# Tuning a minibinder against ATP synthase subunit delta

The starting design is a 79-residue minibinder with three helices, modelled against ATP synthase subunit delta from Candidatus Lambdaproteobacteria. Every structure and binding effect here is a computed prediction, with no measurement behind it.

Target sequence: MEGVIAKRYAKALLGLSPDPSKTAEELNALASAYSENPDFLALIAAPKLGTGAKERTIGEIAKAMGLEAQTTKFARFLAHKNRFTLIPQVANAFEKMALQKLGRGKAKMVTAFELTNAEVKGLTKKISEYTQLEVSLEVEVDKSILGGAITQIGSLVLDGSVKNRLNMIKETIARGI

Starting design: MDEYAKELKELLEIAYPIVDKMSNEDMSELEDNLDEIYEIFLIYKNAGQASENMLEAMDLMQEVLDKLAAQMLKNFFAQ

Predicted starting complex, target first:
Amino acid sequence: MEGVIAKRYAKALLGLSPDPSKTAEELNALASAYSENPDFLALIAAPKLGTGAKERTIGEIAKAMGLEAQTTKFARFLAHKNRFTLIPQVANAFEKMALQKLGRGKAKMVTAFELTNAEVKGLTKKISEYTQLEVSLEVEVDKSILGGAITQIGSLVLDGSVKNRLNMIKETIARGI
Amino acid sequence: MDEYAKELKELLEIAYPIVDKMSNEDMSELEDNLDEIYEIFLIYKNAGQASENMLEAMDLMQEVLDKLAAQMLKNFFAQ
Repeated sequence: MEGVIAKRYAKALLGLSPDPSKTAEELNALASAYSENPDFLALIAAPKLGTGAKERTIGEIAKAMGLEAQTTKFARFLAHKNRFTLIPQVANAFEKMALQKLGRGKAKMVTAFELTNAEVKGLTKKISEYTQLEVSLEVEVDKSILGGAITQIGSLVLDGSVKNRLNMIKETIARGI
Repeated sequence: MDEYAKELKELLEIAYPIVDKMSNEDMSELEDNLDEIYEIFLIYKNAGQASENMLEAMDLMQEVLDKLAAQMLKNFFAQ
């Protein structure tokens, strides 16, 4: 679920970014600073700090890092939405999308079966030789155990949650008409 | 669940053209509610128990959610 949200905001930012390569570099820098700095981690996690204060402080951090105004505004936006914790996933998704837009290669292979490390390495080498490009191969195997069967009792709870959300959506749509 | 997915598809068709007329607060509320439903439908999909209506609703939710994110970000950048 976090990956779906992160891809959504990366896609939205890509549509507004005049220089995707520069934006990708800045997002990676911001994500690294967040992930590697205990004070930055604590700032985002702080329950006493309201979203407005987090937004302003993140804006100051981004400015101190020398990030462009657009990247700084995007960082503030994620803080405003209470979703700054997604910055590592957003940066990763944005980098992939920027590479695709520039025609540079990350090959993605979806396989029904796990590949050994040797098989992945061999495939990466062959793809790089054929394309004459510097290619990193990303292999995705879906092994989610969370995809187990839904119980009758759990189904009743999930139905009630969806019903409540549908009622809220109806109200929101009515206000917008 | 399948009936809720059918109803959701109808609501999404109504919502899509009016996203850019919503307040930022309403857009954010709609996004949050759609994400909650999307997460539940994803559980059913991963369990192999999602109906056709649920899968179609998931696709429509993604379209509306993409439009919401783009519009909210655009509005935020314009401030």

The binder's first helix lies along the target's C-terminal stretch. Its second reaches both that stretch and a basic patch formed by the target's Arg8, Lys81 and Arg83. Its third covers a hydrophobic surface around the target's Leu13, Leu16, Phe74 and Phe77.

Each design adds mutations to the parent, the best binder so far.

## 1. Positions 66 and 73

Binder Asp66 forms a salt bridge with target Lys11, and Leu73 rests on the target's Ala12, Leu13, Leu16, Phe74 and Phe77. What follows from mutating aspartate 66 to serine and leucine 73 to alanine?

The design ranks worse and cannot be placed reliably. Losing a charge pair, leaving a hydrophobic gap, or both could explain it.

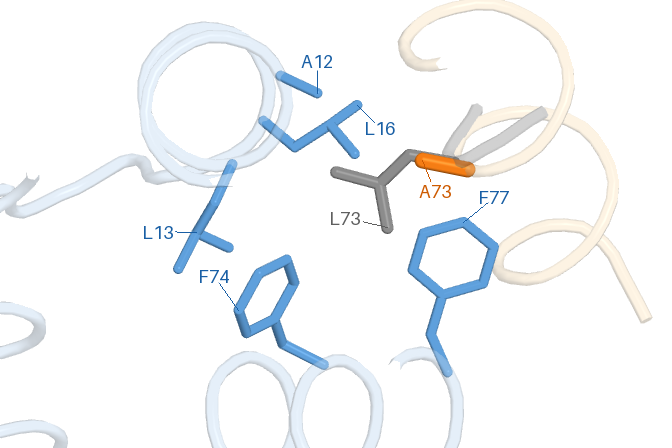
Leucine 73 to alanine, with the old side chain gray, the new one orange, and target residues including Leu13, Leu16 and Phe74 blue. In every panel, a dashed line is a polar contact in that particular model; the description keeps to bonds found in a majority of the models.

## 2. Positions 69 and 72

Binder Ala69 sits against target Arg8 and Tyr9, and Met72 against target Phe77. How do alanine 69 to aspartate and methionine 72 to glutamine fare?

They bring a predicted loss, with no dependable pose. Both add polarity beside aromatic rings, but their effects cannot be separated.

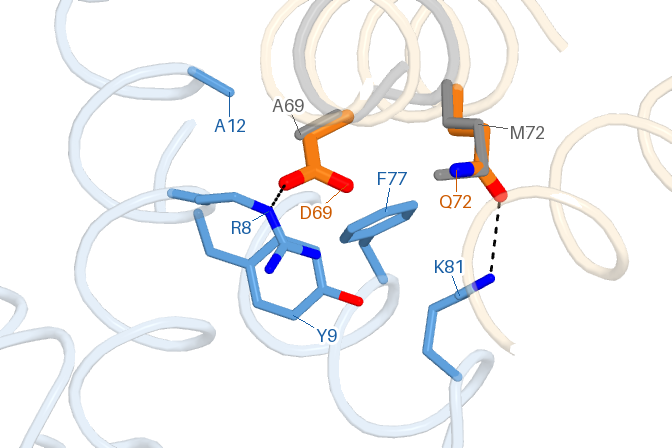
Alanine 69 to aspartate and methionine 72 to glutamine, near target Arg8, Tyr9 and Phe77.

## 3. Positions 11 and 32

Binder Leu11 touches target Ile169, Lys170 and Ile173, while Asp32 pairs with target Arg83. What about leucine 11 to tyrosine with aspartate 32 to leucine?

This design ranks worse, and its placement is uncertain. Leucine cannot form the salt bridge, and tyrosine may fit poorly.

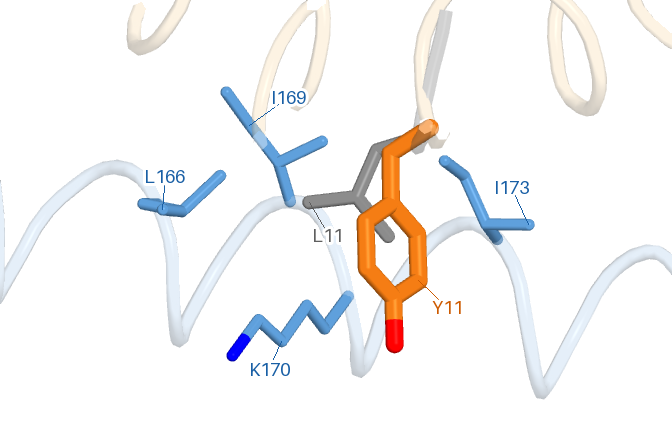
Leucine 11 to tyrosine, near target Ile169, Lys170 and Ile173.

## 4. Positions 28 and 73

Binder Ser28 hydrogen-bonds to target Lys81, and Leu73 occupies the hydrophobic surface. What happens with serine 28 to tyrosine and leucine 73 to tryptophan?

The result is a predicted loss without a trustworthy pose. Either large ring could crowd a site that held a smaller residue.

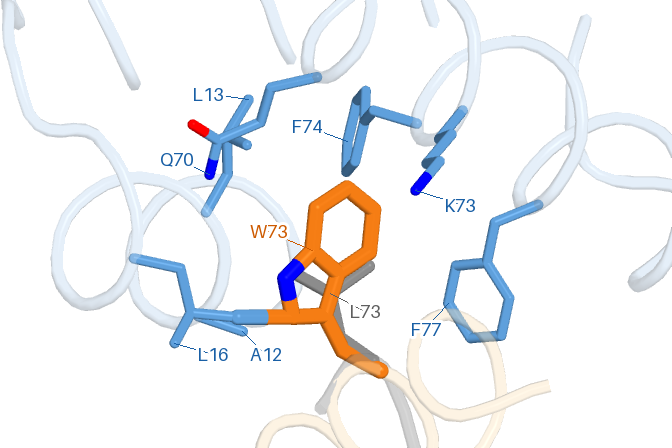
Leucine 73 to tryptophan, near target Leu13, Leu16, Phe74 and Phe77.

## 5. Positions 26 and 31

Binder Asp26 touches target Thr172 and pairs with Arg175. Binder Glu31 bridges to all three residues of the basic patch and hydrogen-bonds to target Tyr9. How do aspartate 26 to arginine and glutamate 31 to aspartate compare with the parent?

They rank worse, leaving the binding geometry unresolved. Arginine may repel target Arg175, and aspartate may be too short to reach all its partners.

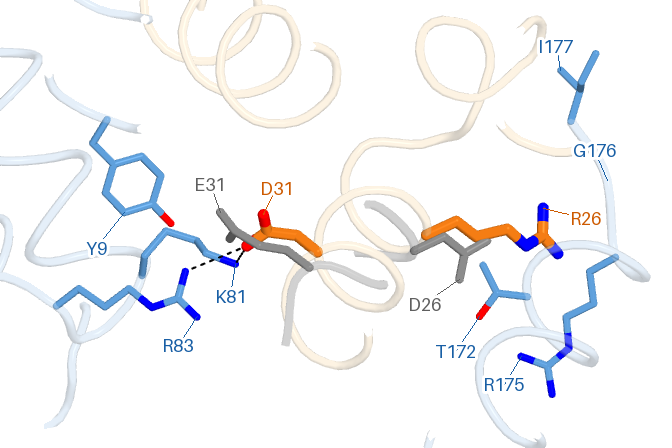
Aspartate 26 to arginine and glutamate 31 to aspartate, near target Arg175, Lys81 and Arg83.

## 6. Positions 11 and 22

Binder Leu11 lies on target Ile169, Lys170 and Ile173, while Met22, in a loop, grazes target Thr172. What comes of leucine 11 to arginine and methionine 22 to phenylalanine?

A predicted gain makes this the new parent. Phe22 packs against target Ile173 and Gly176, while Arg11 touches Lys170 despite their like charges. The ring's packing may outweigh that repulsion, though neither mutation is tested alone.

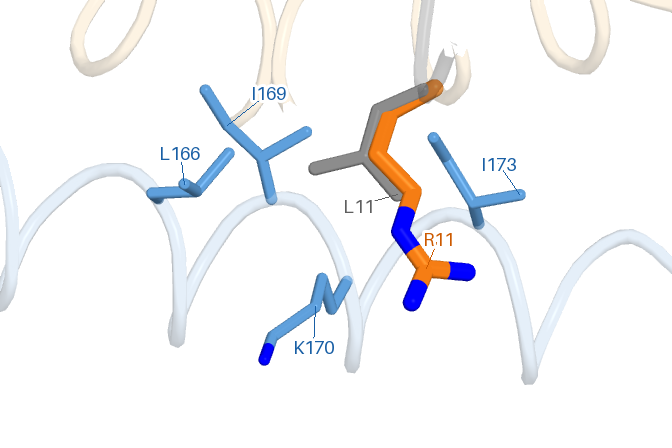
Leucine 11 to arginine, near target Ile169, Lys170 and Ile173.

## 7. Positions 69 and 72

Binder Ala69 still contacts target Arg8 and Tyr9, and Met72 target Phe77. How do alanine 69 to aspartate and methionine 72 to glutamine fare in this parent?

Again the pair ranks worse, with no reliable placement. Its cost apparently persists despite the changes at positions 11 and 22.

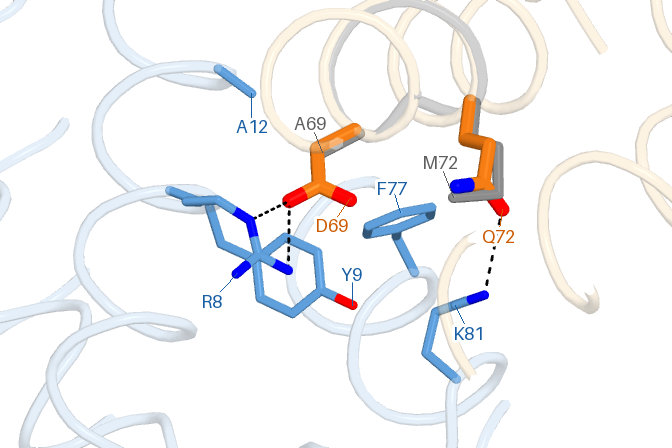
Alanine 69 to aspartate and methionine 72 to glutamine, beside target Arg8, Tyr9 and Phe77.

## 8. Positions 35 and 66

Binder Asp35 touches target Met1 and Ile5 and pairs with Arg8 and Arg83, while Asp66 pairs with target Lys11. What is the effect of aspartate 35 to glutamate and aspartate 66 to glutamate?

It is a predicted loss. Both keep their salt bridges and Glu66 adds packing, but Glu35 leaves target Met1, and the binder's Glu31 and Ala69 lose their interactions with target Arg8. The longer side chains may disturb the fit around that arginine.

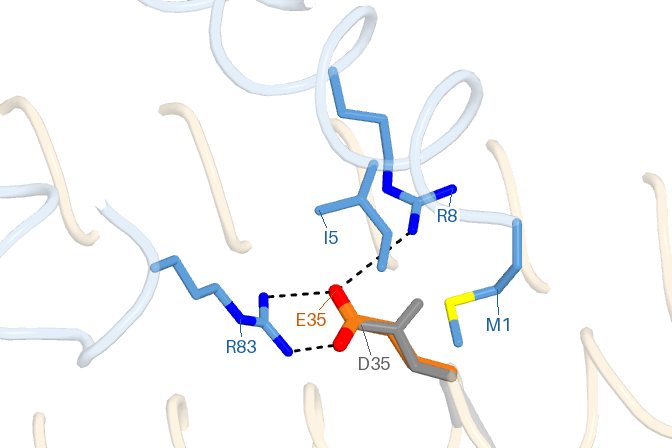
Aspartate 35 to glutamate, near target Met1, Ile5, Arg8 and Arg83.

## 9. Positions 31 and 35

Binder Glu31 and Asp35 both pair with target Arg8 and Arg83. Where do glutamate 31 to glutamine and aspartate 35 to glutamate leave the design?

It ranks far worse, and no convincing pose emerges. Removing a charge facing the basic patch is a plausible cause, though the longer Glu35 may contribute.

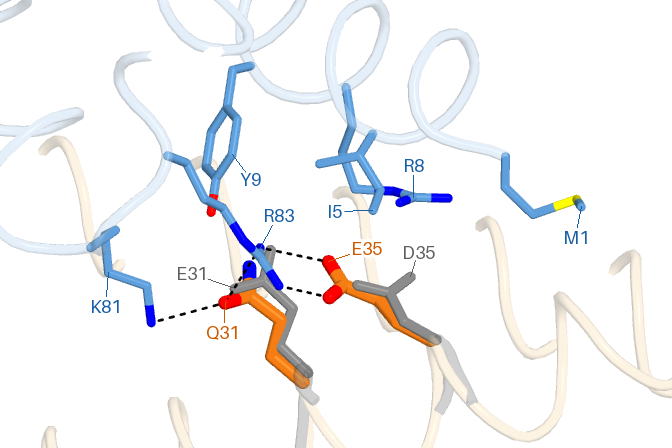
Glutamate 31 to glutamine and aspartate 35 to glutamate, near target Arg8, Lys81 and Arg83.

## 10. Positions 31 and 76

Binder Glu31 faces the basic patch, and Phe76 lies against target Arg76, Phe77 and His80. What do glutamate 31 to leucine and phenylalanine 76 to leucine do?

They cause a large predicted loss and leave the pose uncertain. Leucine offers neither glutamate's charge nor phenylalanine's broad face, so both mutations may cost.

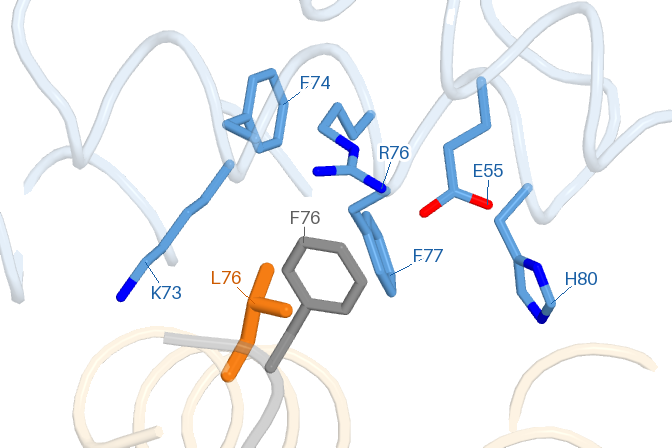
Phenylalanine 76 to leucine, near target Arg76, Phe77 and His80.

## 11. Positions 11 and 72

Binder Arg11 sits beside target Lys170, and Met72 on target Phe77. How does arginine 11 to leucine fare with methionine 72 to glutamine?

The combination ranks worse and cannot be positioned with confidence. Removing a like-charge contact is evidently not enough here, and the cause remains unclear.

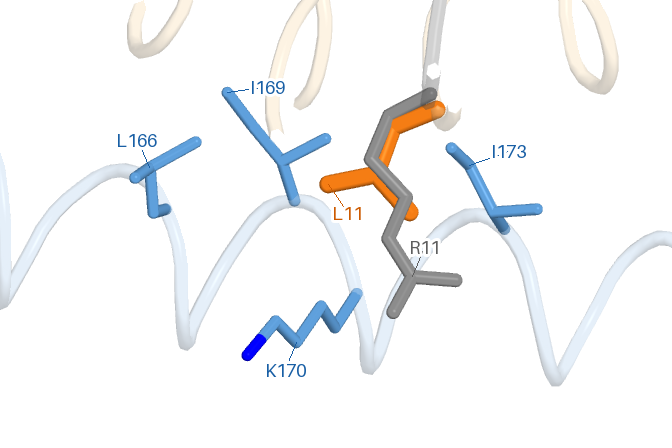
Arginine 11 to leucine, near target Ile169, Lys170 and Ile173.

## 12. Positions 62 and 72

Binder Gln62 only brushes target Val4, and Met72 rests on target Phe77. What results from glutamine 62 to leucine with methionine 72 to glutamine?

The predicted gain is large, and both mutations enter the parent. Gln72 stays on target Phe77 and adds a hydrogen bond to Lys81, while Leu62 still only brushes Val4. Binder Phe22 gains target Thr172, and Glu31 loses its bridge to Arg8.

The hydrogen bond may help, but Gln72 also appears in three designs that rank worse, so its companions seem to matter. Leu62 might stabilize its helix.

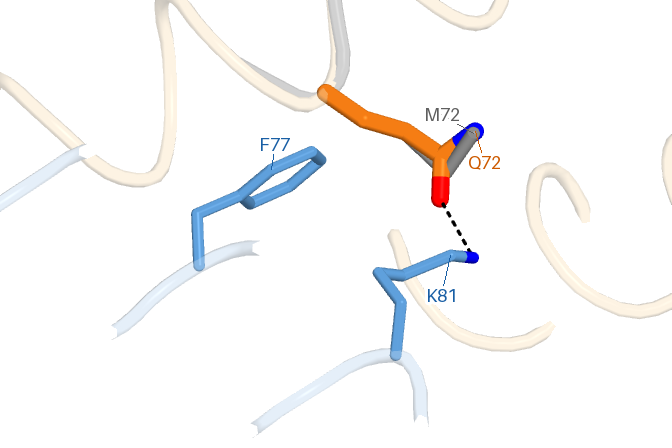
Methionine 72 to glutamine, near target Phe77 and Lys81.

## 13. Position 41

Binder Phe41 packs against target Val162. What does phenylalanine 41 to leucine do alone?

It ranks worse. Leu41 makes no lasting target contact, and the binder's Phe22, Tyr38 and Glu39 each lose one. The ring probably supplies reach and supports neighboring packing.

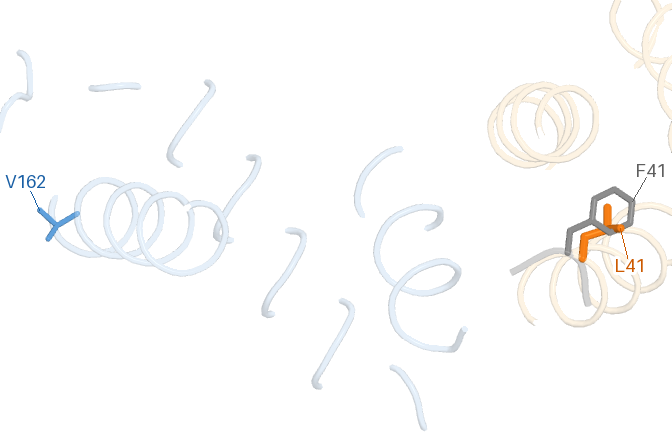
Phenylalanine 41 to leucine, near target Val162.

## 14. Positions 28 and 62

Binder Ser28 hydrogen-bonds to target Lys81, and Leu62 grazes target Val4. What about serine 28 to glutamine and leucine 62 to isoleucine?

A large predicted loss follows. Both positions keep their contacts and binder Glu31 regains target Arg8, but Gln72 loses its bond to Lys81, and Phe22 and Glu39 lose contacts too. Gln28 may compete for the lysine, or the beta-branched isoleucine may suit the helix less well.

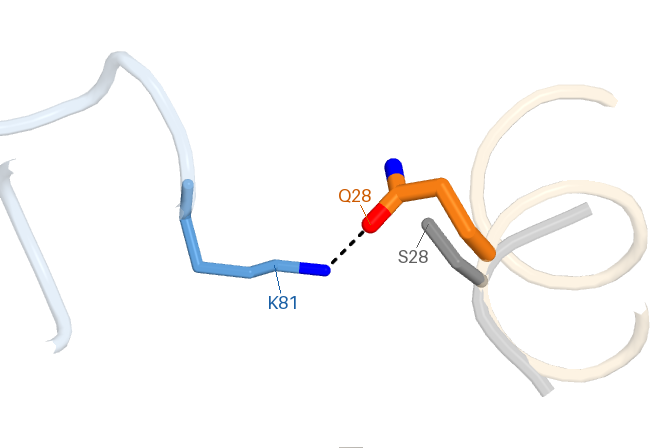
Serine 28 to glutamine, near target Lys81.

## 15. Position 12

Binder Leu12, in the first helix, has no consistent target contact. What happens on mutating leucine 12 to alanine?

The design ranks better and becomes the parent. Ala12 makes no consistent contact either, but the pose shifts. Binder Glu31 recovers its bridge to target Arg8, while the binder's Met1 and Tyr4 leave target Val162. The effect is probably indirect, perhaps through how the helices settle together.

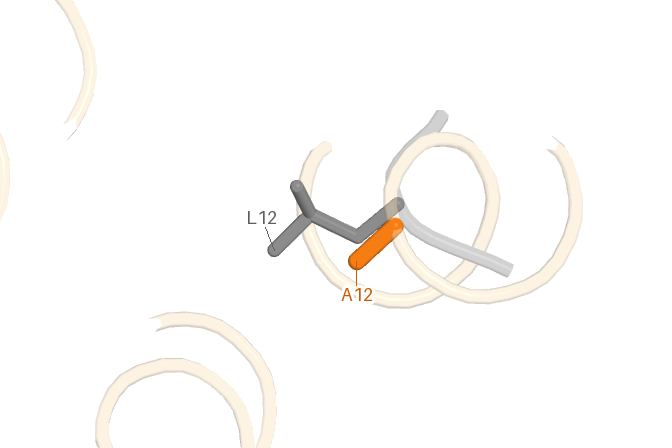
Leucine 12 to alanine, with no target residue close enough to draw.

## 16. Position 69

Binder Ala69 lies against target Arg8 and Tyr9. How does alanine 69 to aspartate fare by itself?

It ranks far worse. Asp69 keeps both contacts and adds a salt bridge to target Arg8, but binder Asp32 loses target Arg83, and Asp35 and Tyr38 lose target Met1. The larger, charged side chain probably disrupts a close fit, which could also explain designs 2 and 7.

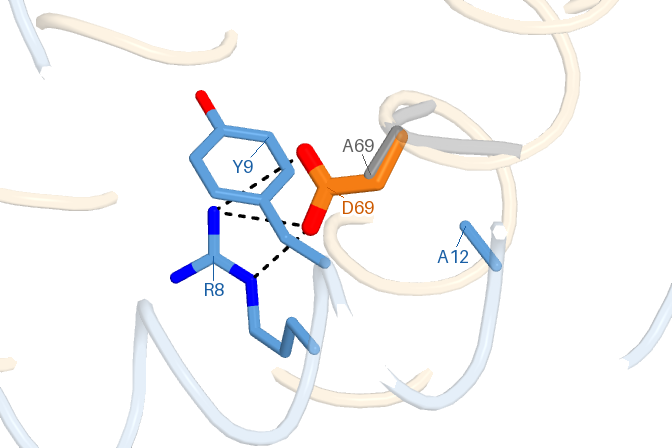
Alanine 69 to aspartate, near target Arg8, Tyr9 and Ala12.

## What the target wants

Design 15 is the best overall and ranks far better than the start. It carries Arg11, Ala12, Phe22, Leu62 and Gln72.

Final design: MDEYAKELKERAEIAYPIVDKFSNEDMSELEDNLDEIYEIFLIYKNAGQASENMLEAMDLMLEVLDKLAAQQLKNFFAQ

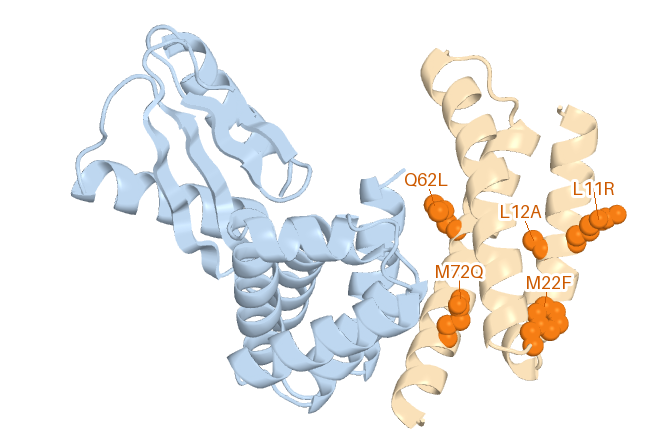
The final complex, with the target pale blue, the binder pale orange and the mutated side chains as orange spheres.

The confidently predicted interface runs through the binder's second and third helices. Facing the target's basic patch, the predictions favor Glu31, Asp32 and Asp35 at their original charge and length, with Ser28 and Gln72 hydrogen-bonding to target Lys81. Binder Asp66 pairs with target Lys11.

On the hydrophobic surface, they favor a medium aliphatic residue at binder position 73, flanked by aromatic Phe76 and Phe77, although position 77 is never varied. Position 69 is best kept small and uncharged, and position 41 prefers phenylalanine to leucine.

The predictions argue against neutralizing or resizing the acids, shrinking or enlarging Leu73, and adding an acid at 69 merely to gain a salt bridge. Only the preferences at 12, 41 and 69 rest on single mutations; the others are inferred from pairs.